# Stepwise substitutions in a minibinder against a RES domain-containing protein

The target is a RES domain-containing protein from Streptosporangiaceae.

Target sequence: MPAQDPPNLRAIAAHRLLLPRGTQLWRVHLRKHPSDTFTPARRHPGRYGGRFDGADPDLYDHCYLAYEQSTALAECLLRSVRFDDEGPRELTLAQLEGRRLSLVETTRELPLISLSSTPALAAVAQDEWLIQAEPPEYPLTRRWAHWMRGLEPGAAGLDWISRRDLPKRSVILFKDRCPAPPLAATPLHVELDTEEGFAWLDVMLRPYRARVLLR

Starting binder sequence: MRLTKRERRILRAAQRMDRAFVRRYRRRRRNGGGADPDSPADARFRRNIEEQREFLKDLRRVFRERARR

In silico complex, binder last:
Amino acid sequence: MPAQDPPNLRAIAAHRLLLPRGTQLWRVHLRKHPSDTFTPARRHPGRYGGRFDGADPDLYDHCYLAYEQSTALAECLLRSVRFDDEGPRELTLAQLEGRRLSLVETTRELPLISLSSTPALAAVAQDEWLIQAEPPEYPLTRRWAHWMRGLEPGAAGLDWISRRDLPKRSVILFKDRCPAPPLAATPLHVELDTEEGFAWLDVMLRPYRARVLLR
Amino acid sequence: MRLTKRERRILRAAQRMDRAFVRRYRRRRRNGGGADPDSPADARFRRNIEEQREFLKDLRRVFRERARR
């Protein structure tokens, strides 16, 4: 089904997921920003932002996370890398510069809207398009994030199946809906722009037919 | 089968990461934060340790495959 606008406010009961305190999550982020901080909203992220970014008129800061390393890496690094006839997809050093894969932990229970099943999507009047849409359609998926935030104002974020790492899941947290601070940093990380990081990526992303191009 | 100096350095870094995960889990257990080993938070913690160990095995396998060529 092509993209569609969210409905007007309705009495729909979204499926919930309670993310426990002390849950470990992974993120890819710029090293210069602490792993436990939120990304500032941009008024018009276009196709360069994420699926559920805050955007005009709903400018919320956000944090994308994954339960598994592979998911965090795939979501960040494989979103615009297409297959061709030449072998593994190649990741550029520019993609990796200044980036870190870090482990964080939740500091409290966080209620999320679940979008990780057909019934869960149906409960918010949607289908798989919401979690499978490609970046050119992200302006519309972000309008759905805005609508869901109004539907469930107590939700700290969303949980959904990653199109880049099926059937594994991704999480977004909304800064304005989280008790502060919702995450604690840990010392566990991989610097992605180092020789160790390149080897880490080559191993972790080999099943996805991707590797780091070193020239 | 011989690893290169670069491969040994990378392997040692992965092993340090694995030990750091284990130390963090042990500290969590001692501090009472993981009193229920069946809780979802503890299960996720143990899964991360398992994933790191699987990664270490895969890394060794990749280096062995390169060495056989």
């Amino acid at each position: 089904m092509p993209a569609q606008d969210p409905p007007n406010l309705r009495a729909i009961a979204a499926h919930r997921l309670l993310l426990p305190r002390g849950t470990q999550l992974w993120r890819v982020h710029l090293r210069k920003h602490p792993s436990d901080t939120f990304t500032p909203a941009r008024r018009h992220p276009g196709r360069y932002g994420g699926r559920f970014d805050g955007a005009d008129p709903d400018l919320y800061d956000h944090c994308y996370l994954a339960y598994e390393q592979s998911t965090a890496l795939a979501e960040c690094l494989l979103r615009s890398v297409r297959f061709d006839d030449e072998g593994p997809r190649e990741l550029t050093l520019a993609q990796l510069e200044g980036r870190r894969l870090s482990l964080v932990e939740t500091t409290r229970e966080l209620p999320l809207i679940s979008l990780s099943s057909t019934p869960a999507l149906a409960a918010v009047a949607q289908d798989e398009w919401l979690i499978q849409a490609e970046p050119p359609e992200y302006p519309l998926t972000r309008r759905w994030a805005h609508w869901m935030r109004g539907l469930e104002p107590g939700a700290a974020g969303l949980d959904w199946i990653s199109r880049r790492d099926l059937p594994k899941r991704s999480v977004i947290l909304f800064k304005d809906r989280c008790p502060a601070p919702p995450l604690a940093a840990t010392p566990l990380h991989v610097e992605l722009d180092t020789e160790e990081g390149f080897a880490w990526l080559d191993v972790m992303l080999r099943p996805y037919r991707a590797r780091v191009l070193l020239r | 089968m011989r690893l290169t100096k670069r491969e040994r350095r990378i392997l040692r870094a992965a092993q340090r990461m694995d030990r750091a995960f284990v130390r963090r889990y042990r500290r969590r257990r001692r501090n009472g934060g993981g009193a229920d080993p069946d809780s979802p938070a503890d299960a996720r913690f143990r899964r991360n340790i398992e994933e790191q160990r699987e990664f270490l095995k895969d890394l060794r396998r990749v280096f062995r495959e390169r060495a056989r060529r």

All structures, and all gains, losses and neutral effects described here, are computed rather than measured.

Step 1. Asparagine in place of Arg6 is examined in the binder's first helix, where the starting model is too uncertain to assign contacts. Predicted binding is diminished by it. The variant cannot be placed reliably either, so the cause is unclear.

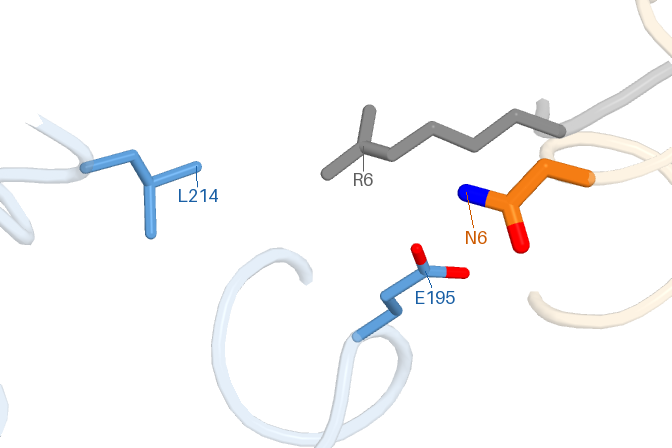
Asparagine in place of Arg6 near target Glu195 and Leu214, with the old side chain gray, the new one orange and target residues blue. The close-ups each come from a single predicted structure, whose polar contacts are dashed; the text counts only contacts that most of the models share.

Step 2. Aspartate in place of Glu65 shortens an acidic side chain in the second helix, again without known contacts. The predicted result is parity with the parent sequence. The binding geometry remains unresolved.

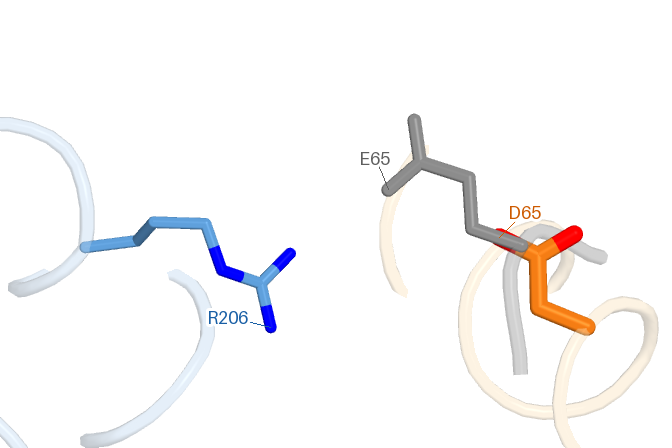
Aspartate in place of Glu65, with target Arg206.

Step 3. Glutamine in place of Glu51 removes a second-helix charge whose partners are uncertain. The mutant looks like an improvement in predicted binding and becomes the parent sequence. The binder now docks credibly, with Gln51 hydrogen-bonded to target Glu68. A neutral amide probably suits this acidic neighbor better than a carboxylate does.

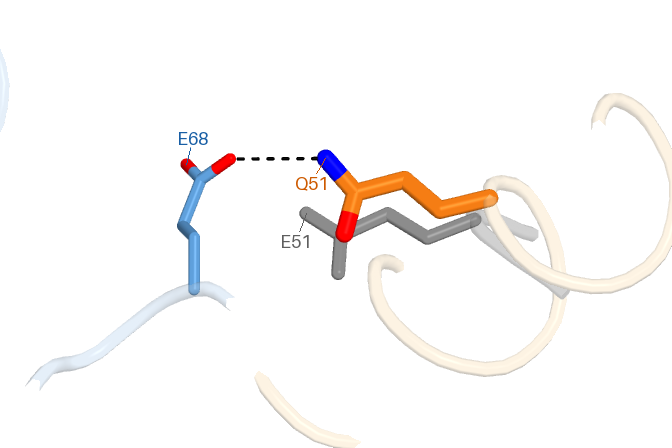
Glutamine in place of Glu51, with target Glu68.

Step 4. Valine in place of Ile10 trims a first-helix side chain resting against target Glu196 and Ala199. The variant is expected to keep about the same affinity and is not adopted. Valine reaches both residues, suggesting that the extra carbon matters little.

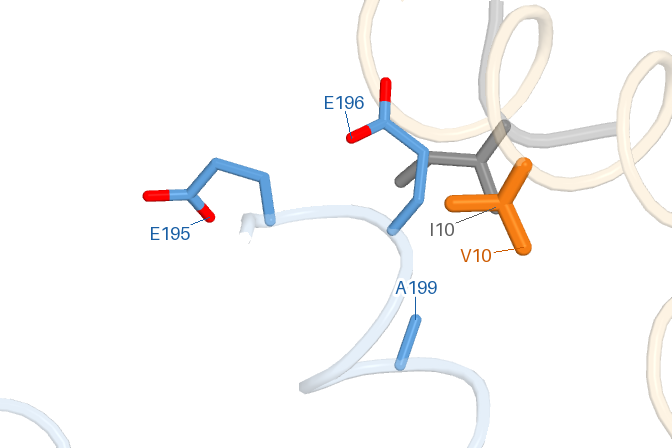
Valine in place of Ile10, with target Glu195, Glu196 and Ala199.

Step 5. Tyrosine in place of Asn48 replaces a second-helix amide that hydrogen-bonds to target Gln24 and Trp26. Owing to this substitution, the modelled complex weakens greatly. No dependable docking remains, perhaps because the ring is too large for this polar site.

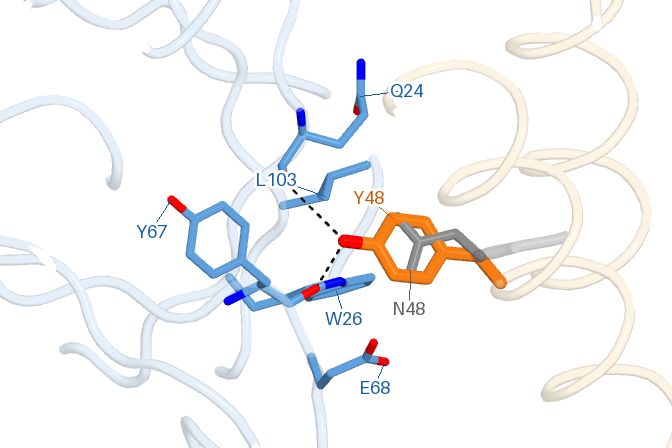
Tyrosine in place of Asn48, with target Gln24, Trp26, Tyr67, Glu68 and Leu103.

Step 6. Aspartate in place of Asn48 is examined at the same hydrogen-bonding site. Predicted binding is sharply diminished, and the binder's placement is again uncertain. Aspartate matches asparagine in size but is charged and cannot donate a hydrogen bond, so the site seems to need both compactness and a neutral amide.

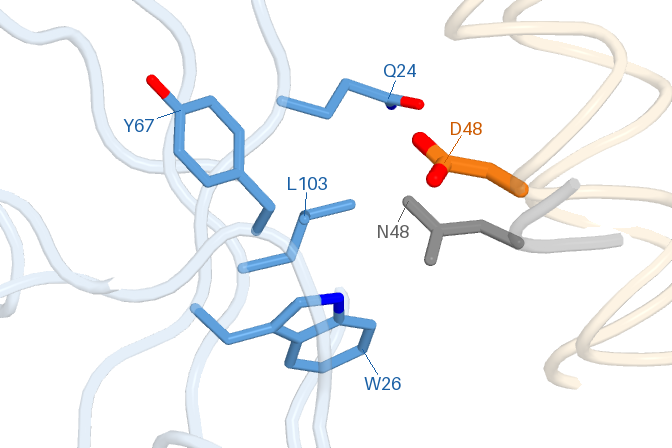
Aspartate in place of Asn48, with target Gln24, Trp26, Tyr67 and Leu103.

Step 7. Asparagine in place of Ala41 enlarges a second-helix residue that grazes target Pro20 through Thr23. The predicted result is a loss relative to the parent sequence. Yet asparagine hydrogen-bonds to target Thr23 and the backbone of Arg21 and Gly22, while binder Arg9 gains a salt bridge to target Glu195. These contacts do not explain the loss.

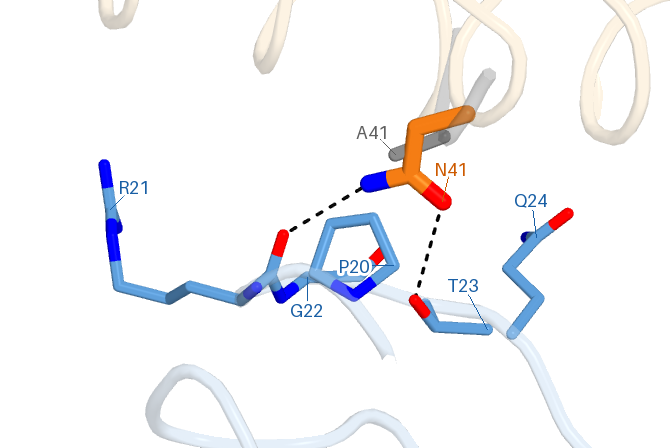
Asparagine in place of Ala41, with target Pro20 through Gln24.

Step 8. Arginine in place of Phe45 replaces a second-helix ring lying against target Gln24. In the prediction, the mutant looks like a large improvement, and it is carried forward. Arginine preserves that packing and hydrogen-bonds to the backbone of target Gly22, probably because it combines a long stem with a donor tip. Binder Arg6, Arg9 and Ile10 also gain contacts with target Glu195.

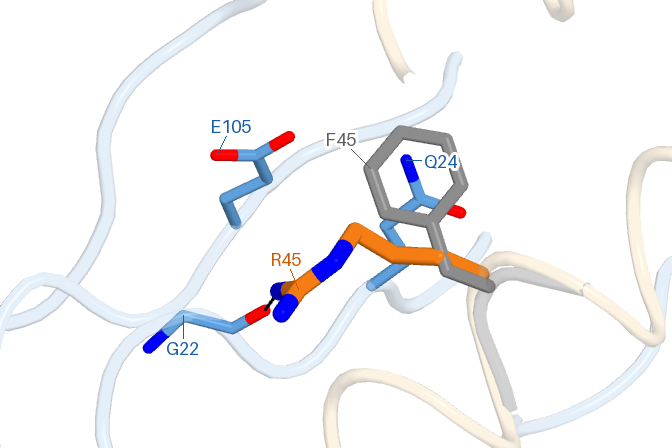
Arginine in place of Phe45, with target Gly22, Gln24 and Glu105.

Step 9. Lysine in place of binder Arg24 alters a first-helix residue that forms a salt bridge with target Glu105 and touches Thr186. The variant is predicted to lose much of its affinity. It has no reliable docking to explain why, but positive charge alone appears insufficient here.

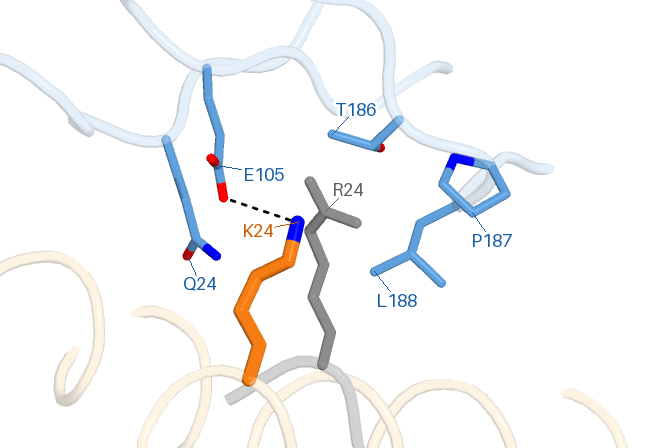
Lysine in place of binder Arg24, with target Gln24, Glu105, Thr186, Pro187 and Leu188.

Step 10. Lysine in place of Arg6 changes a residue that both packs against target Glu195 and pairs with its charge. The modelled complex stays about as strong as before, and the parent sequence stands. Lysine retains only the packing, and binder Arg47 loses its salt bridge to target Glu68, so both ion pairs seem dispensable.

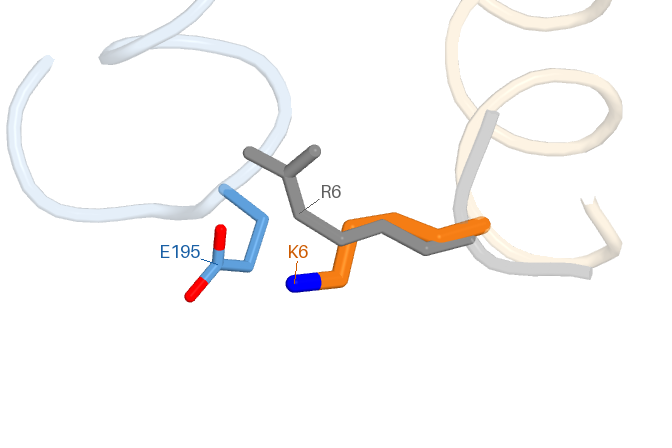
Lysine in place of Arg6, with target Glu195.

Step 11. Threonine in place of Arg44 and lysine in place of Arg45 are examined together. In the second helix, Arg44 packs against target Gln24 and Tyr67, hydrogen-bonds to the Tyr67 backbone and forms a salt bridge with Glu68, while Arg45 engages target Gly22 and Gln24. Predicted binding is greatly diminished. Threonine only brushes target Thr23 and Gln24, and lysine keeps the Gln24 packing without the Gly22 bond. The lost polar contacts are a likely cause, though neither substitution can be singled out.

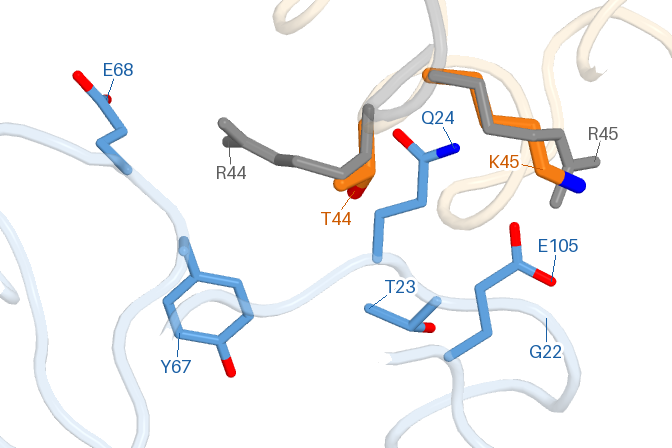
Threonine in place of Arg44 and lysine in place of Arg45, with target Gly22, Thr23, Gln24, Tyr67, Glu68 and Glu105.

Step 12. Glutamate in place of Gln51 restores the original residue where the amide bonds to target Glu68. The predicted result is a large loss relative to the parent sequence. Two negative charges now lie close together, which supports repulsion as the explanation here and in step 3.

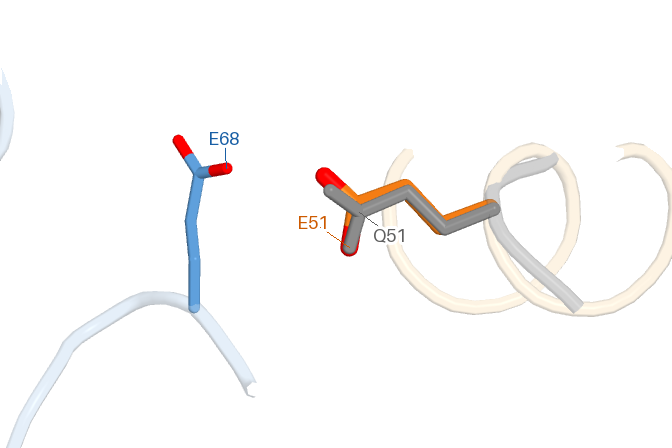
Glutamate in place of Gln51, with target Glu68.

Step 13. Leucine in place of binder Arg24 is combined with isoleucine in place of Phe55. The arginine contacts target Glu105 and Thr186, and the second-helix phenylalanine lies against target Trp200, Val203 and Met204. The double mutant looks like a predicted improvement and becomes the parent sequence. Leucine keeps only Thr186, so the salt bridge is not essential, and isoleucine keeps Trp200 and Met204. Binder Gln51 now bonds to target Gln69, and binder Asp58 and Leu59 reach target Val203 and Ala199, respectively. Binder Asn48 loses target Trp26, and binder Arg44 loses target Gln24. The second helix may settle more favorably, but the credit cannot be divided between the substitutions.

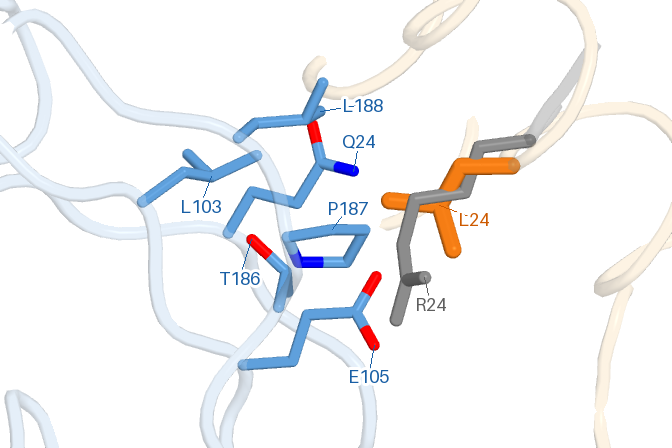
Leucine in place of binder Arg24, with target Gln24, Leu103, Glu105, Thr186, Pro187 and Leu188.

Step 14. Asparagine in place of Arg44 shortens a residue that engages target Tyr67 and Glu68, albeit near the like charge of target Arg169. The variant is expected to lose affinity. Asparagine instead packs against target Gln24 and bonds to its backbone, while binder Asn48 regains target Trp26. These gains apparently cannot replace arginine's reach and salt bridge.

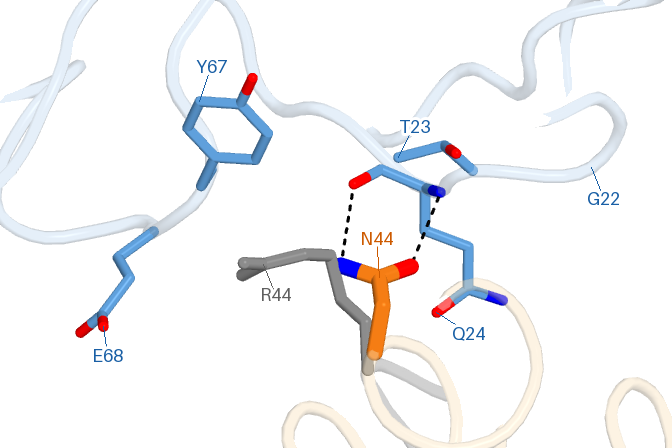
Asparagine in place of Arg44, with target Gly22, Thr23, Gln24, Tyr67 and Glu68.

Step 15. Asparagine in place of Arg45 replaces the residue spanning target Gly22 and Gln24. Owing to this substitution, the modelled complex weakens greatly. Asparagine packs against Gln24 and hydrogen-bonds to it but, like phenylalanine and lysine, misses the Gly22 backbone. That bond probably underlies the preference for arginine.

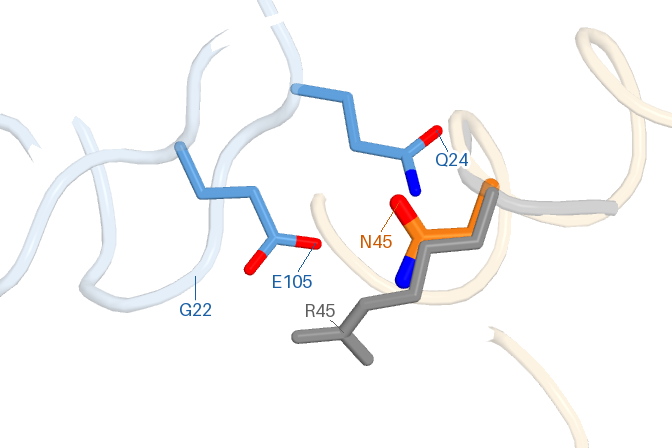
Asparagine in place of Arg45, with target Gly22, Gln24 and Glu105.

Step 16. Glutamate in place of Arg44 and arginine in place of Ile55 are examined together. The old residues engage target Tyr67 and Glu68, and target Trp200 and Met204, respectively. Predicted binding is severely diminished. Glutamate hardly reaches target Gln24 and Tyr67. Arg55 retains isoleucine's partners, but the contacts gained by binder Gln51, Asp58 and Leu59 in step 13 disappear. Either the charge reversal or the new charge on a nonpolar patch could be responsible.

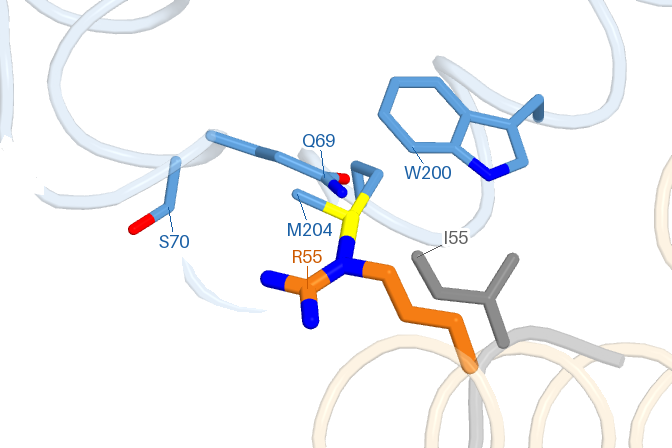
Arginine in place of Ile55, with target Gln69, Ser70, Trp200 and Met204.

Step 17. Glutamine in place of Ala14 lengthens a first-helix residue that just touches target Trp200. The predicted result is parity with the parent sequence, which is retained. Glutamine makes equally little contact, suggesting a tolerant position. Binder Met17 and Gln52 lose their packing on Trp200, and Gln52 takes over the bond to target Gln69 from Gln51.

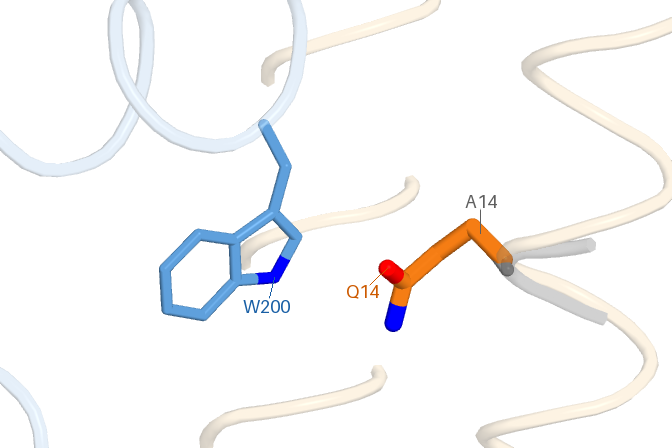
Glutamine in place of Ala14, with target Trp200.

The best design is that of step 13, carrying Leu24, Arg45, Gln51 and Ile55. It is predicted to bind far better than the starting design, with a confidently modelled interface.

Final binder sequence: MRLTKRERRILRAAQRMDRAFVRLYRRRRRNGGGADPDSPADARRRRNIEQQREILKDLRRVFRERARR

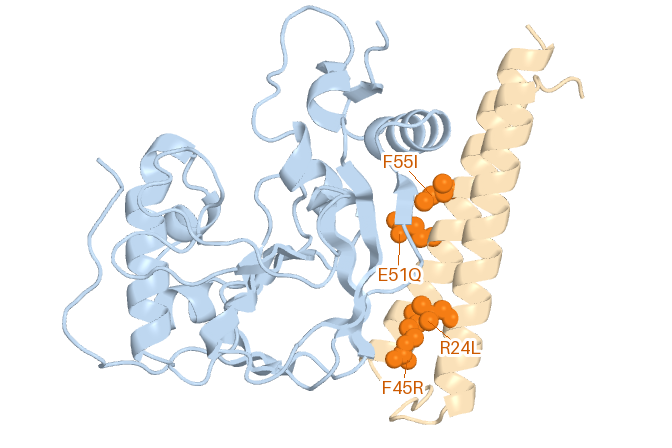
The final complex, with the target pale blue, the binder pale orange and side chains that differ from the start as orange spheres.

The predictions favor a polar group of residues on the binder's second helix: arginine at 44 for target Tyr67 and Glu68, arginine at 45 for the target Gly22 backbone, asparagine at 48 for target Gln24, and neutral glutamine at 51 near target Glu68 and Gln69.

They also favor aliphatic side chains at binder positions 24 and 55, tested only as a pair, against target Thr186 and against Trp200 and Met204, respectively. Isoleucine or valine serves at 10. Binder Met17, Phe21 and Leu59 add nonpolar packing around target Trp200, Leu188 and Val203, and binder Arg28 pairs with target Glu105, though none of these was varied.

The predictions disfavor acids at binder positions 48 and 51, tyrosine at 48, lysine at 24, asparagine at 41, and shorter replacements for the arginines at 44 and 45.